Researcher: A glutamate on a loop stands out among the small and hydrophobic residues around it at this site. The target is a DUF4325 domain-containing protein from Streptococcus suis, and the binder is a nanobody.

The target sequence is: MITIRLNFKKSLIAISGREFGKDVYRNQIRNYLVGNEPVSLEFPDNIEAVASSFPQGLFSEELEKIGYEGVRKKYSVHSNVDGFVENFWESFE

The starting nanobody is: DVQLQASGGGSVQAGGSLRLSCVASQNVLSFQVVGWYRQVPGSQRERVALIFGDTPFYAGSVEGRFTISRDNAKNSIYLQMNNLKPEDSAVYYCRAYTDRDYWGQGTQVTVSS

Predicted starting complex, target first:
């Protein structure tokens, strides 16, 4: 299990954007991946909402490699914000 | 400077409904996020519902029972609370956010079994 603590500006409450998602993957996730080892993504408490475009960008490369079912099996999401994880995966599709 | 005035709290029995209102001193579309939060003494303030863009987001504990909305003509944010439970008892605060927070003064909701 690889645990990645994602970092965002403290002034952000809600995040969106496919390109922003791709940048976060490239800058904060890609270099820590080890084969098919499971990954835990930890979101900071200031992020309370995620629009669907963000996870679509975040996982765009992984979707091409392992598909939607593969992403759901490989990645877990954690947050102290009640309902965040459910909202995150619902926004992803 | 933005002012938010919350109202609509009160006492109801479990299963009842309440509608909270929050009037803003300026246009509610000008904020990145508007929403409702609640706090029980001794705990941190928690997200109940918020609107980002045109999309509402809800805490898991209230989904299906609460509905957040806004009326831009009245500079108002609403929370319709249905099928209330004792664990919903709290002070409810409205919030408006851009690059700084604006909070209402709070309105007490008390749900008795």
């Amino acid at each position: 299990m690889i645990t990645i603590r994602l970092n965002f500006k403290k002034s952000l409450i809600a995040i969106s954007g496919r390109e922003f998602g791709k940048d976060v993957y490239r800058n904060q996730i890609r270099n820590y991946l080890v084969g098919n080892e499971p990954v835990s993504l930890e979101f900071p408490d200031n992020i309370e909402a995620v629009a669907s475009s963000f996870p679509q960008g975040l996982f765009s490369e992984e979707l091409e490699k392992i598909g939607y079912e593969g992403v759901r099996k490989k990645y877990s999401v954690h947050s102290n914000v009640d309902g965040f994880v459910e909202n995150f995966w619902e926004s992803f599709e | 400077d933005v002012q938010l005035q919350a109202s609509g709290g009160g006492s109801v029995q479990a299963g009842g409904s309440l509608r909270l209102s929050c009037v803003a001193s300026q246009n509610v579309l000008s904020f990145q996020v508007v929403g409702w939060y609640r706090q029980v003494p001794g705990s941190q303030r928690e997200r109940v519902a918020l609107i980002f863009g045109d999309t509402p987001f809800y805490a898991g504990s209230v989904e299906g029972r609460f509905t957040i909305s806004r009326d831009n003509a009245k500079n108002s944010i609403y929370l319709q609370m249905n099928n209330l439970k004792p664990e919903d008892s709290a002070v409810y605060y409205c919030r408006a956010y851009t690059d700084r927070d604006y909070w209402g003064q709070g309105t007490q909701v008390t749900v008795s079994s």

How do they meet?

Modeller: All structures and outcomes here are computed predictions, with nothing measured in a lab. Numbering is sequential along each chain, not an antibody scheme. That glutamate, target Glu48, forms a salt bridge with binder Arg95 and hydrogen-bonds to binder Tyr37 and, through its backbone, Arg47. The binder's Val33 and Tyr97 rest against target Ile13. In CDR2, Phe52 covers target Ala14, Ile15, Ser16 and Ala51, while Phe57 lies on target Ala49, Val50 and Asn87. Each step is compared with the parent sequence, the best design so far.

Researcher: What does p.Gly53Asp do in CDR2?

Modeller: It gives a better predicted binder and is kept. Glycine has no steady target contact, whereas aspartate grazes target Ala51. Binder Phe52 also reaches target Ala49, and binder Ser61 adds a backbone hydrogen bond with target Asp82, so the benefit may be indirect.

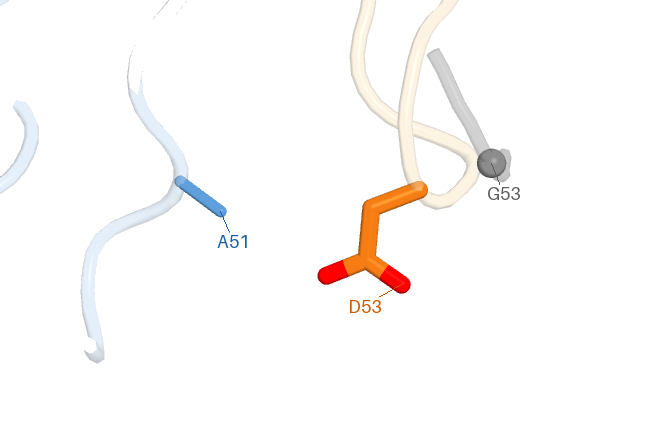
The mutation p.Gly53Asp beside target Ala51, with the old residue in gray, the new one in orange and the target in blue. Each close-up shows one of several predicted models, with close polar atoms joined by dashes; the description keeps to bonds found in a majority of the models.

Researcher: And p.Tyr97Asn, in CDR3?

Modeller: Predicted binding is about the same, so Tyr97 stays. Asparagine still leans on target Ile13 but loses the hydrogen bond to the backbone of target Ser11. That suggests neither the ring nor that bond is essential.

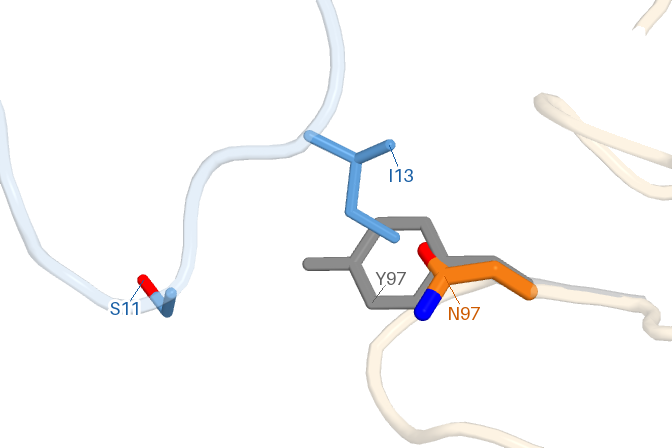
The mutation p.Tyr97Asn with target Ser11 and Ile13.

Researcher: What about p.Thr55Glu, in CDR2?

Modeller: This is a better predicted binder and becomes the parent sequence. Threonine makes no lasting contact. Glutamate lies against target Ala51 and Ser52, hydrogen-bonding to both the side chain and the backbone of Ser52. Its extra length probably brings the carboxylate to donors that threonine cannot reach.

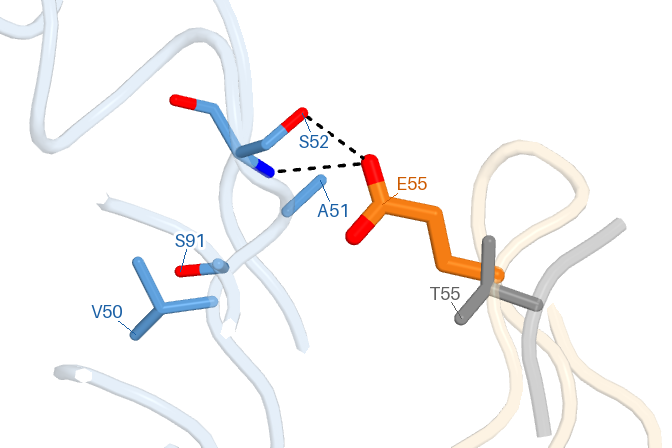
The mutation p.Thr55Glu with target Val50, Ala51, Ser52 and Ser91.

Researcher: How does p.Pro56Ile + p.Thr98Asn + p.Asp99Gly fare, across CDR2 and CDR3?

Modeller: The result is a better predicted binder, and all three carry forward. None of these positions touches the target steadily before or after, though binder Arg95 now settles against target Ile13. The loops may sit differently, but no single mutation can take the credit.

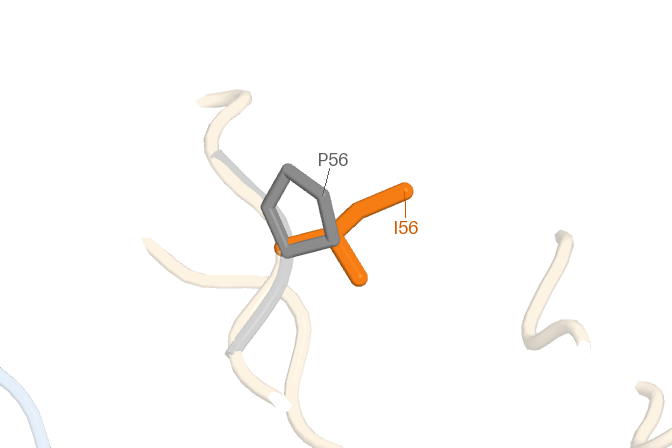
The mutation p.Pro56Ile, with no target residue close enough to draw.

Researcher: What happens with p.Phe57Arg, in CDR2?

Modeller: It makes a far poorer predicted binder, so Phe57 stays. Arginine keeps contact with target Asn87 and hydrogen-bonds to target Ser91 and the Val50 backbone, but gives up the ring's packing on Ala49 and Val50. Binder Phe52 also leaves target Ile15 and Ser16, and binder Glu55 no longer fits against target Ser52. New contacts from binder Gln32 to target Ser11, Leu12 and Ile13 do not compensate. Hydrogen bonds seem a poor exchange for covering this nonpolar patch.

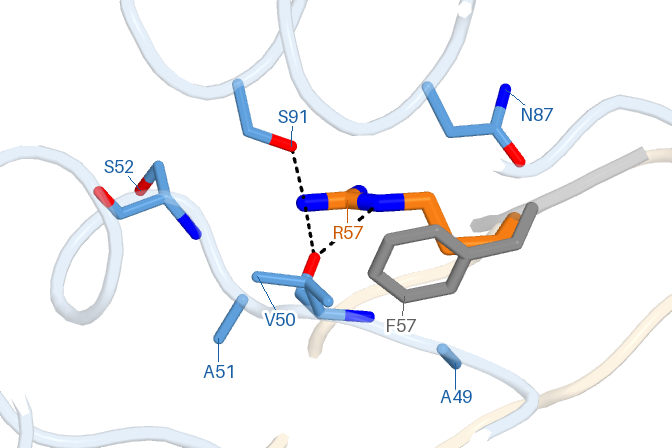
The mutation p.Phe57Arg among target residues including Ala49, Val50, Asn87 and Ser91.

Researcher: And p.Val34Ile + p.Arg100Glu + p.Asp101Ser, in CDR1 and CDR3?

Modeller: Together they give a better predicted binder, the new parent sequence. Neither the old nor the new residues make steady target contact, so the contacts do not explain the gain or show which mutation matters.

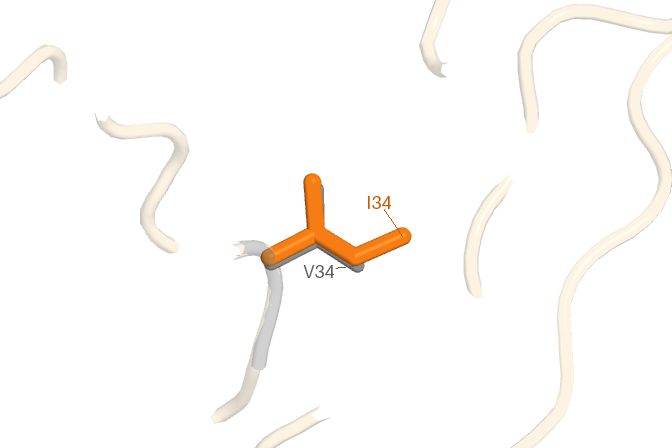
The mutation p.Val34Ile, with no target residue near enough to show.

Researcher: What comes of p.Ile34Val + p.Glu55Gln + p.Phe57Tyr?

Modeller: That is a poorer predicted binder and is dropped. Binder Gln55 only brushes target Val50, Ala51 and Ser52, without glutamate's hydrogen bonds. Binder Tyr57 keeps the ring's contacts and adds a hydrogen bond to the target Val50 backbone, while position 34 stays off the interface. The loosened hold on Ser52 is a plausible cause, though this step does not isolate it.

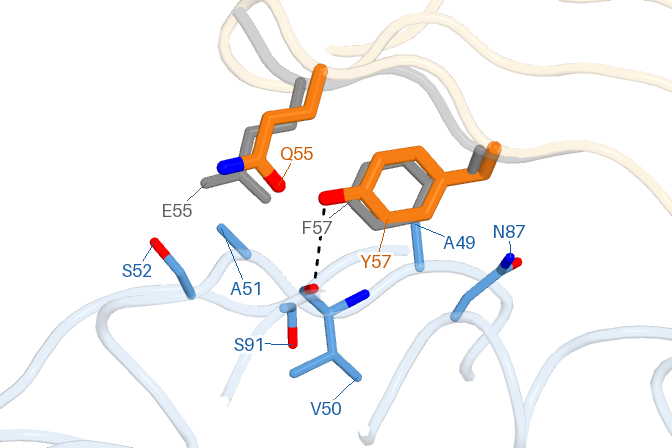
The mutations p.Glu55Gln + p.Phe57Tyr among target residues including Val50, Ala51, Ser52 and Asn87.

Researcher: How about p.Val33Ile + p.Asp53Tyr + p.Phe57Val, in CDR1 and CDR2?

Modeller: A much poorer predicted binder results, and none is kept. Binder Ile33 adds target Ala14 to its Ile13 contact, and Tyr53 rests on target Ser16, where aspartate by now rests on Ala51. Binder Val57 retains target Asn87 but loses Ala49 and Val50. Binder Phe52 shifts onto those two, leaving target Ile15 and Ser16. Valine may be too small to replace the ring, but the other mutations could share the blame.

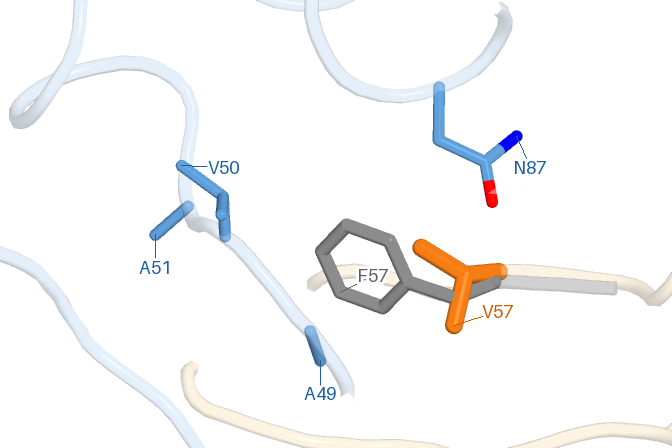
The mutation p.Phe57Val with target Ala49, Val50, Ala51 and Asn87.

Researcher: What does p.Asp53Ser do?

Modeller: It is a comparable predicted binder, so Asp53 remains. Serine trades aspartate's packing on target Ala51 for a light touch on target Ser16 and Ala51. A negative charge appears unnecessary here.

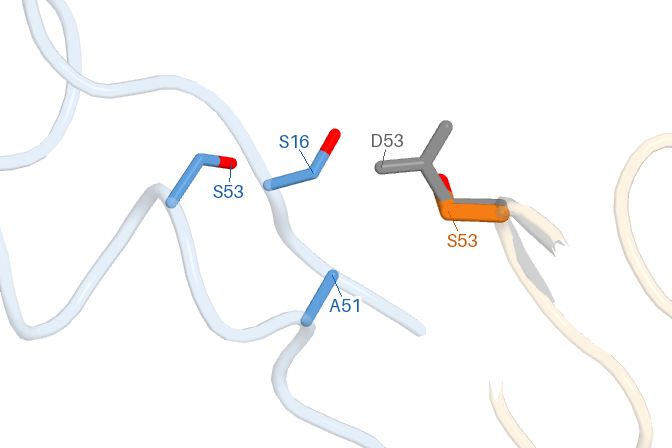
The binder mutation p.Asp53Ser with the target's Ser16, Ala51 and Ser53.

Researcher: And p.Asp53Leu + p.Glu55Thr + p.Phe57Tyr, all in CDR2?

Modeller: This combination is a poorer predicted binder, and the parent sequence stands. Leucine just skims target Ser16 and Ala51, while threonine loses all of glutamate's contacts with target Ala51 and Ser52. Tyrosine again preserves the ring's packing and bonds to the target Val50 backbone. Both tyrosine variants also lack Glu55, so tyrosine's own effect remains unknown.

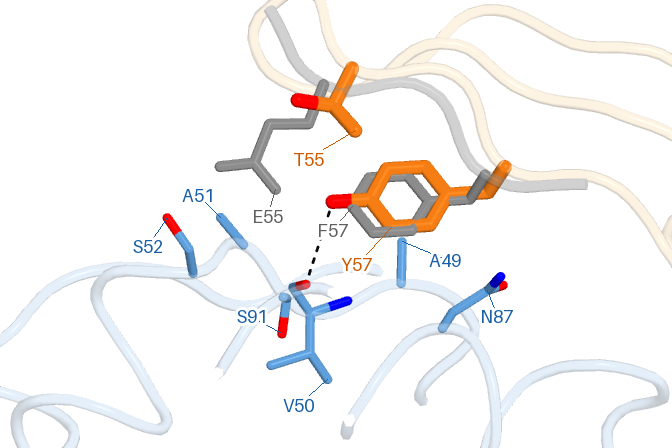
The mutations p.Glu55Thr + p.Phe57Tyr among target residues including Val50, Ala51, Ser52 and Asn87.

Researcher: What follows from p.Phe57Ser + p.Arg95Met + p.Tyr97Val, in CDR2 and CDR3?

Modeller: It is a far poorer predicted binder and is discarded. The nanobody cannot be placed reliably on the target, so its new contacts are unknown. The mutations remove the ring over target Ala49 and Val50, the charge paired with target Glu48, and the tyrosine bonded to target Ser11. Weakening several parts of the interface at once may be too much, but their shares cannot be separated.

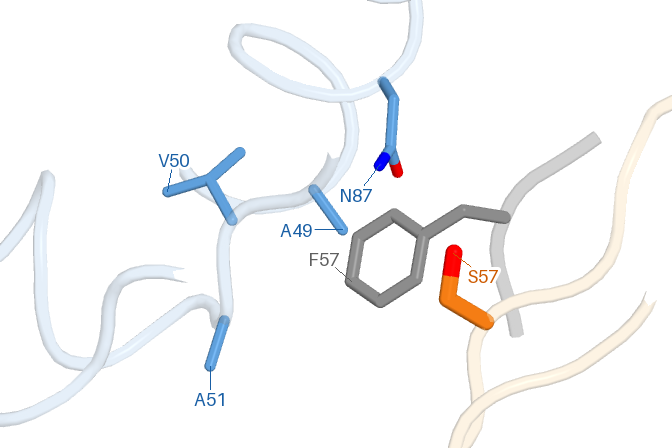
The mutation p.Phe57Ser with target Ala49, Val50, Ala51 and Asn87.

Researcher: How does p.Asp53Gln compare?

Modeller: Predicted binding hardly moves, and aspartate is retained. Glutamine hydrogen-bonds to target Ser16 instead of resting on target Ala51. As with serine, the position seems to accept a different polar side chain without gain or loss.

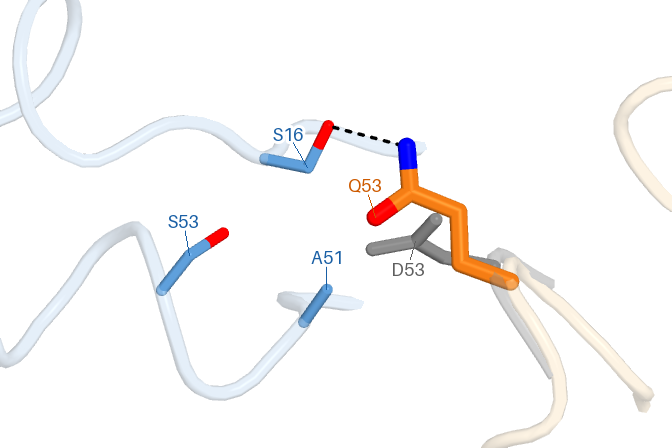
The binder mutation p.Asp53Gln with the target's Ser16, Ala51 and Ser53.

Researcher: What about p.Tyr58Lys, in CDR2?

Modeller: It is neither a better nor a poorer predicted binder, so Tyr58 stays. Either residue only grazes target Asp82, Gly83 and Asn87. The close approach of like charges between binder Glu63 and target Glu90 disappears, with no evident benefit.

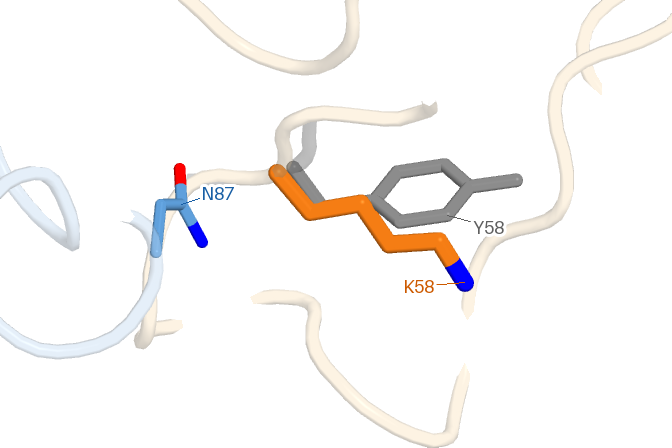
The mutation p.Tyr58Lys beside target Asn87.

Researcher: And p.Gln32Lys + p.Ile34Val + p.Asp54Gly, in CDR1 and CDR2?

Modeller: The prediction is about level with the parent sequence, which is kept. None of these positions holds a steady target contact in either form. Restoring Val34 has no apparent cost in this company, hinting that isoleucine is not essential there.

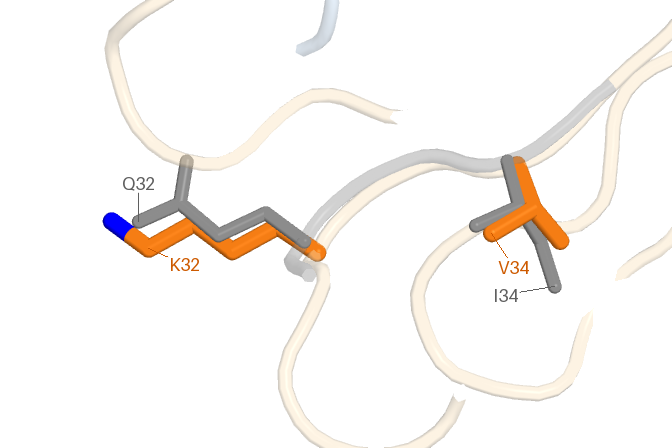
The mutations p.Gln32Lys + p.Ile34Val, with no target residue close enough to draw.

Researcher: What does p.Glu55Thr do alone?

Modeller: It yields a far poorer predicted binder, so Glu55 stays. Threonine loses the packing on target Ala51 and Ser52 and the hydrogen bonds to Ser52, and binder Asp53 also comes off Ala51. This isolates position 55 and supports glutamate as an anchor. The drop is larger than when Leu53 and Tyr57 accompany it, so those may partly compensate.

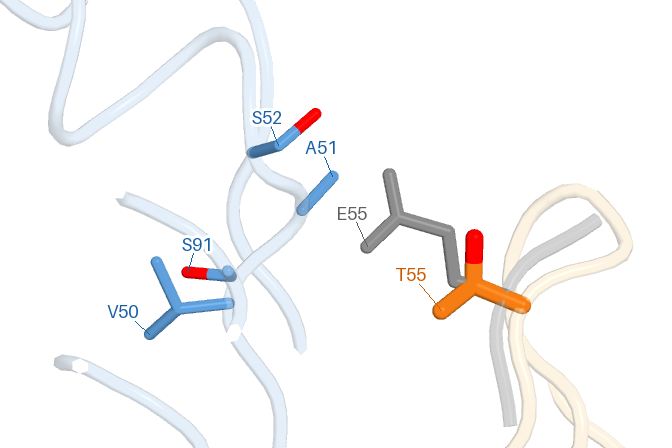
The mutation p.Glu55Thr with target Val50, Ala51, Ser52 and Ser91.

Researcher: How does p.Phe52Met fare, in CDR2?

Modeller: The design is a much poorer predicted binder, and Phe52 is retained. Methionine keeps target Ala14 and Ala51 but exchanges Ile15 and Ser16 for Ala49 and Val50, while binder Asp53 loses its packing on Ala51. Hydrophobicity alone seems insufficient. A broad, rigid ring probably spans these two target loops better than a flexible chain.

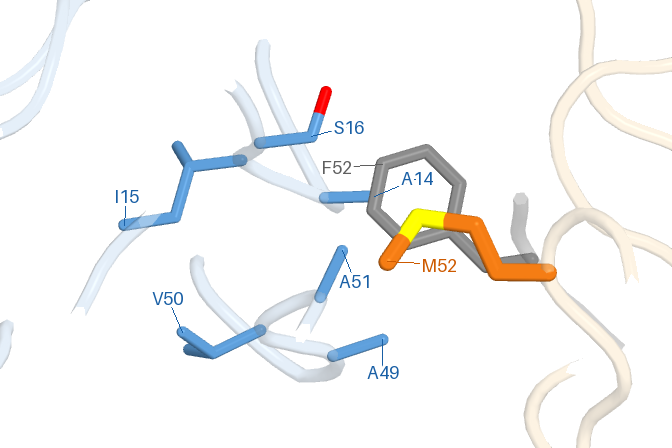
The mutation p.Phe52Met with target Ala14, Ile15, Ser16, Ala49, Val50 and Ala51.

Researcher: And p.Tyr58Leu?

Modeller: It is a similar predicted binder and is not adopted. Like tyrosine, leucine merely brushes target Asp82, Gly83 and Asn87. Aromatic, charged and aliphatic residues fare alike here, as might be expected at the rim of an interface.

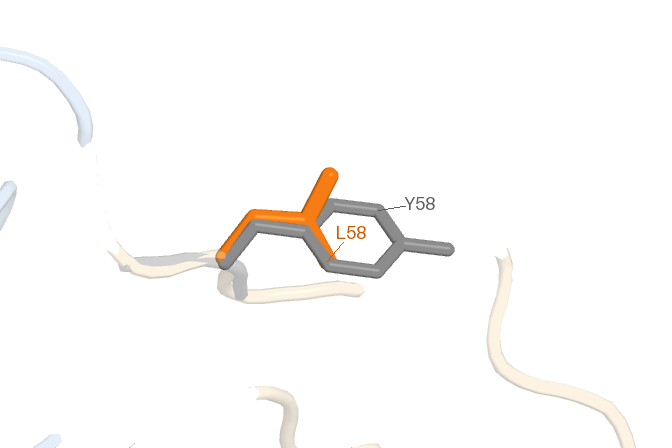
The mutation p.Tyr58Leu, with no target residue near enough to show.

Researcher: Which design comes out best overall?

Modeller: The one carrying p.Val34Ile + p.Gly53Asp + p.Thr55Glu + p.Pro56Ile + p.Thr98Asn + p.Asp99Gly + p.Arg100Glu + p.Asp101Ser. It is a far better predicted binder than the start, with a confidently modelled interface.

Its sequence is: DVQLQASGGGSVQAGGSLRLSCVASQNVLSFQVIGWYRQVPGSQRERVALIFDDEIFYAGSVEGRFTISRDNAKNSIYLQMNNLKPEDSAVYYCRAYNGESYWGQGTQVTVSS

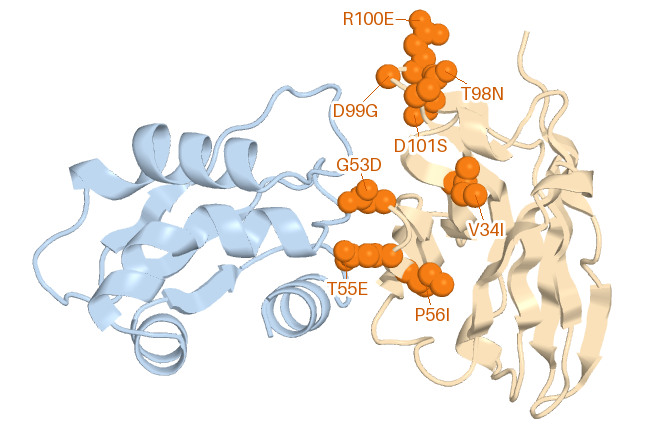
The whole final complex, with the target pale blue, the binder pale orange and the side chains that differ from the start as orange spheres.

Researcher: So what does this target want from a binder?

Modeller: The predictions favor a CDR2 with two aromatic rings and a long acidic side chain. Binder Phe52 bridges the target's Ala14 to Ser16 stretch and Ala51, Phe57 covers target Ala49, Val50 and Asn87, and Glu55 hydrogen-bonds to target Ser52.

The favored design also keeps binder Tyr37, Arg47 and Arg95 around target Glu48, Ser61 on target Asp82, and Val33 on target Ile13, though no step tests these individually. There is more freedom at binder position 53, where aspartate, serine and glutamine do about equally well, and at 58 and 97.

The predictions argue against methionine at 52, threonine at 55 and arginine at 57. Glutamine at 55 and small residues at 57 also look unfavorable, though they appear only in combinations. Above all, they favor keeping the aromatic packing and the glutamate's hold on Ser52 over trading either for new hydrogen bonds elsewhere.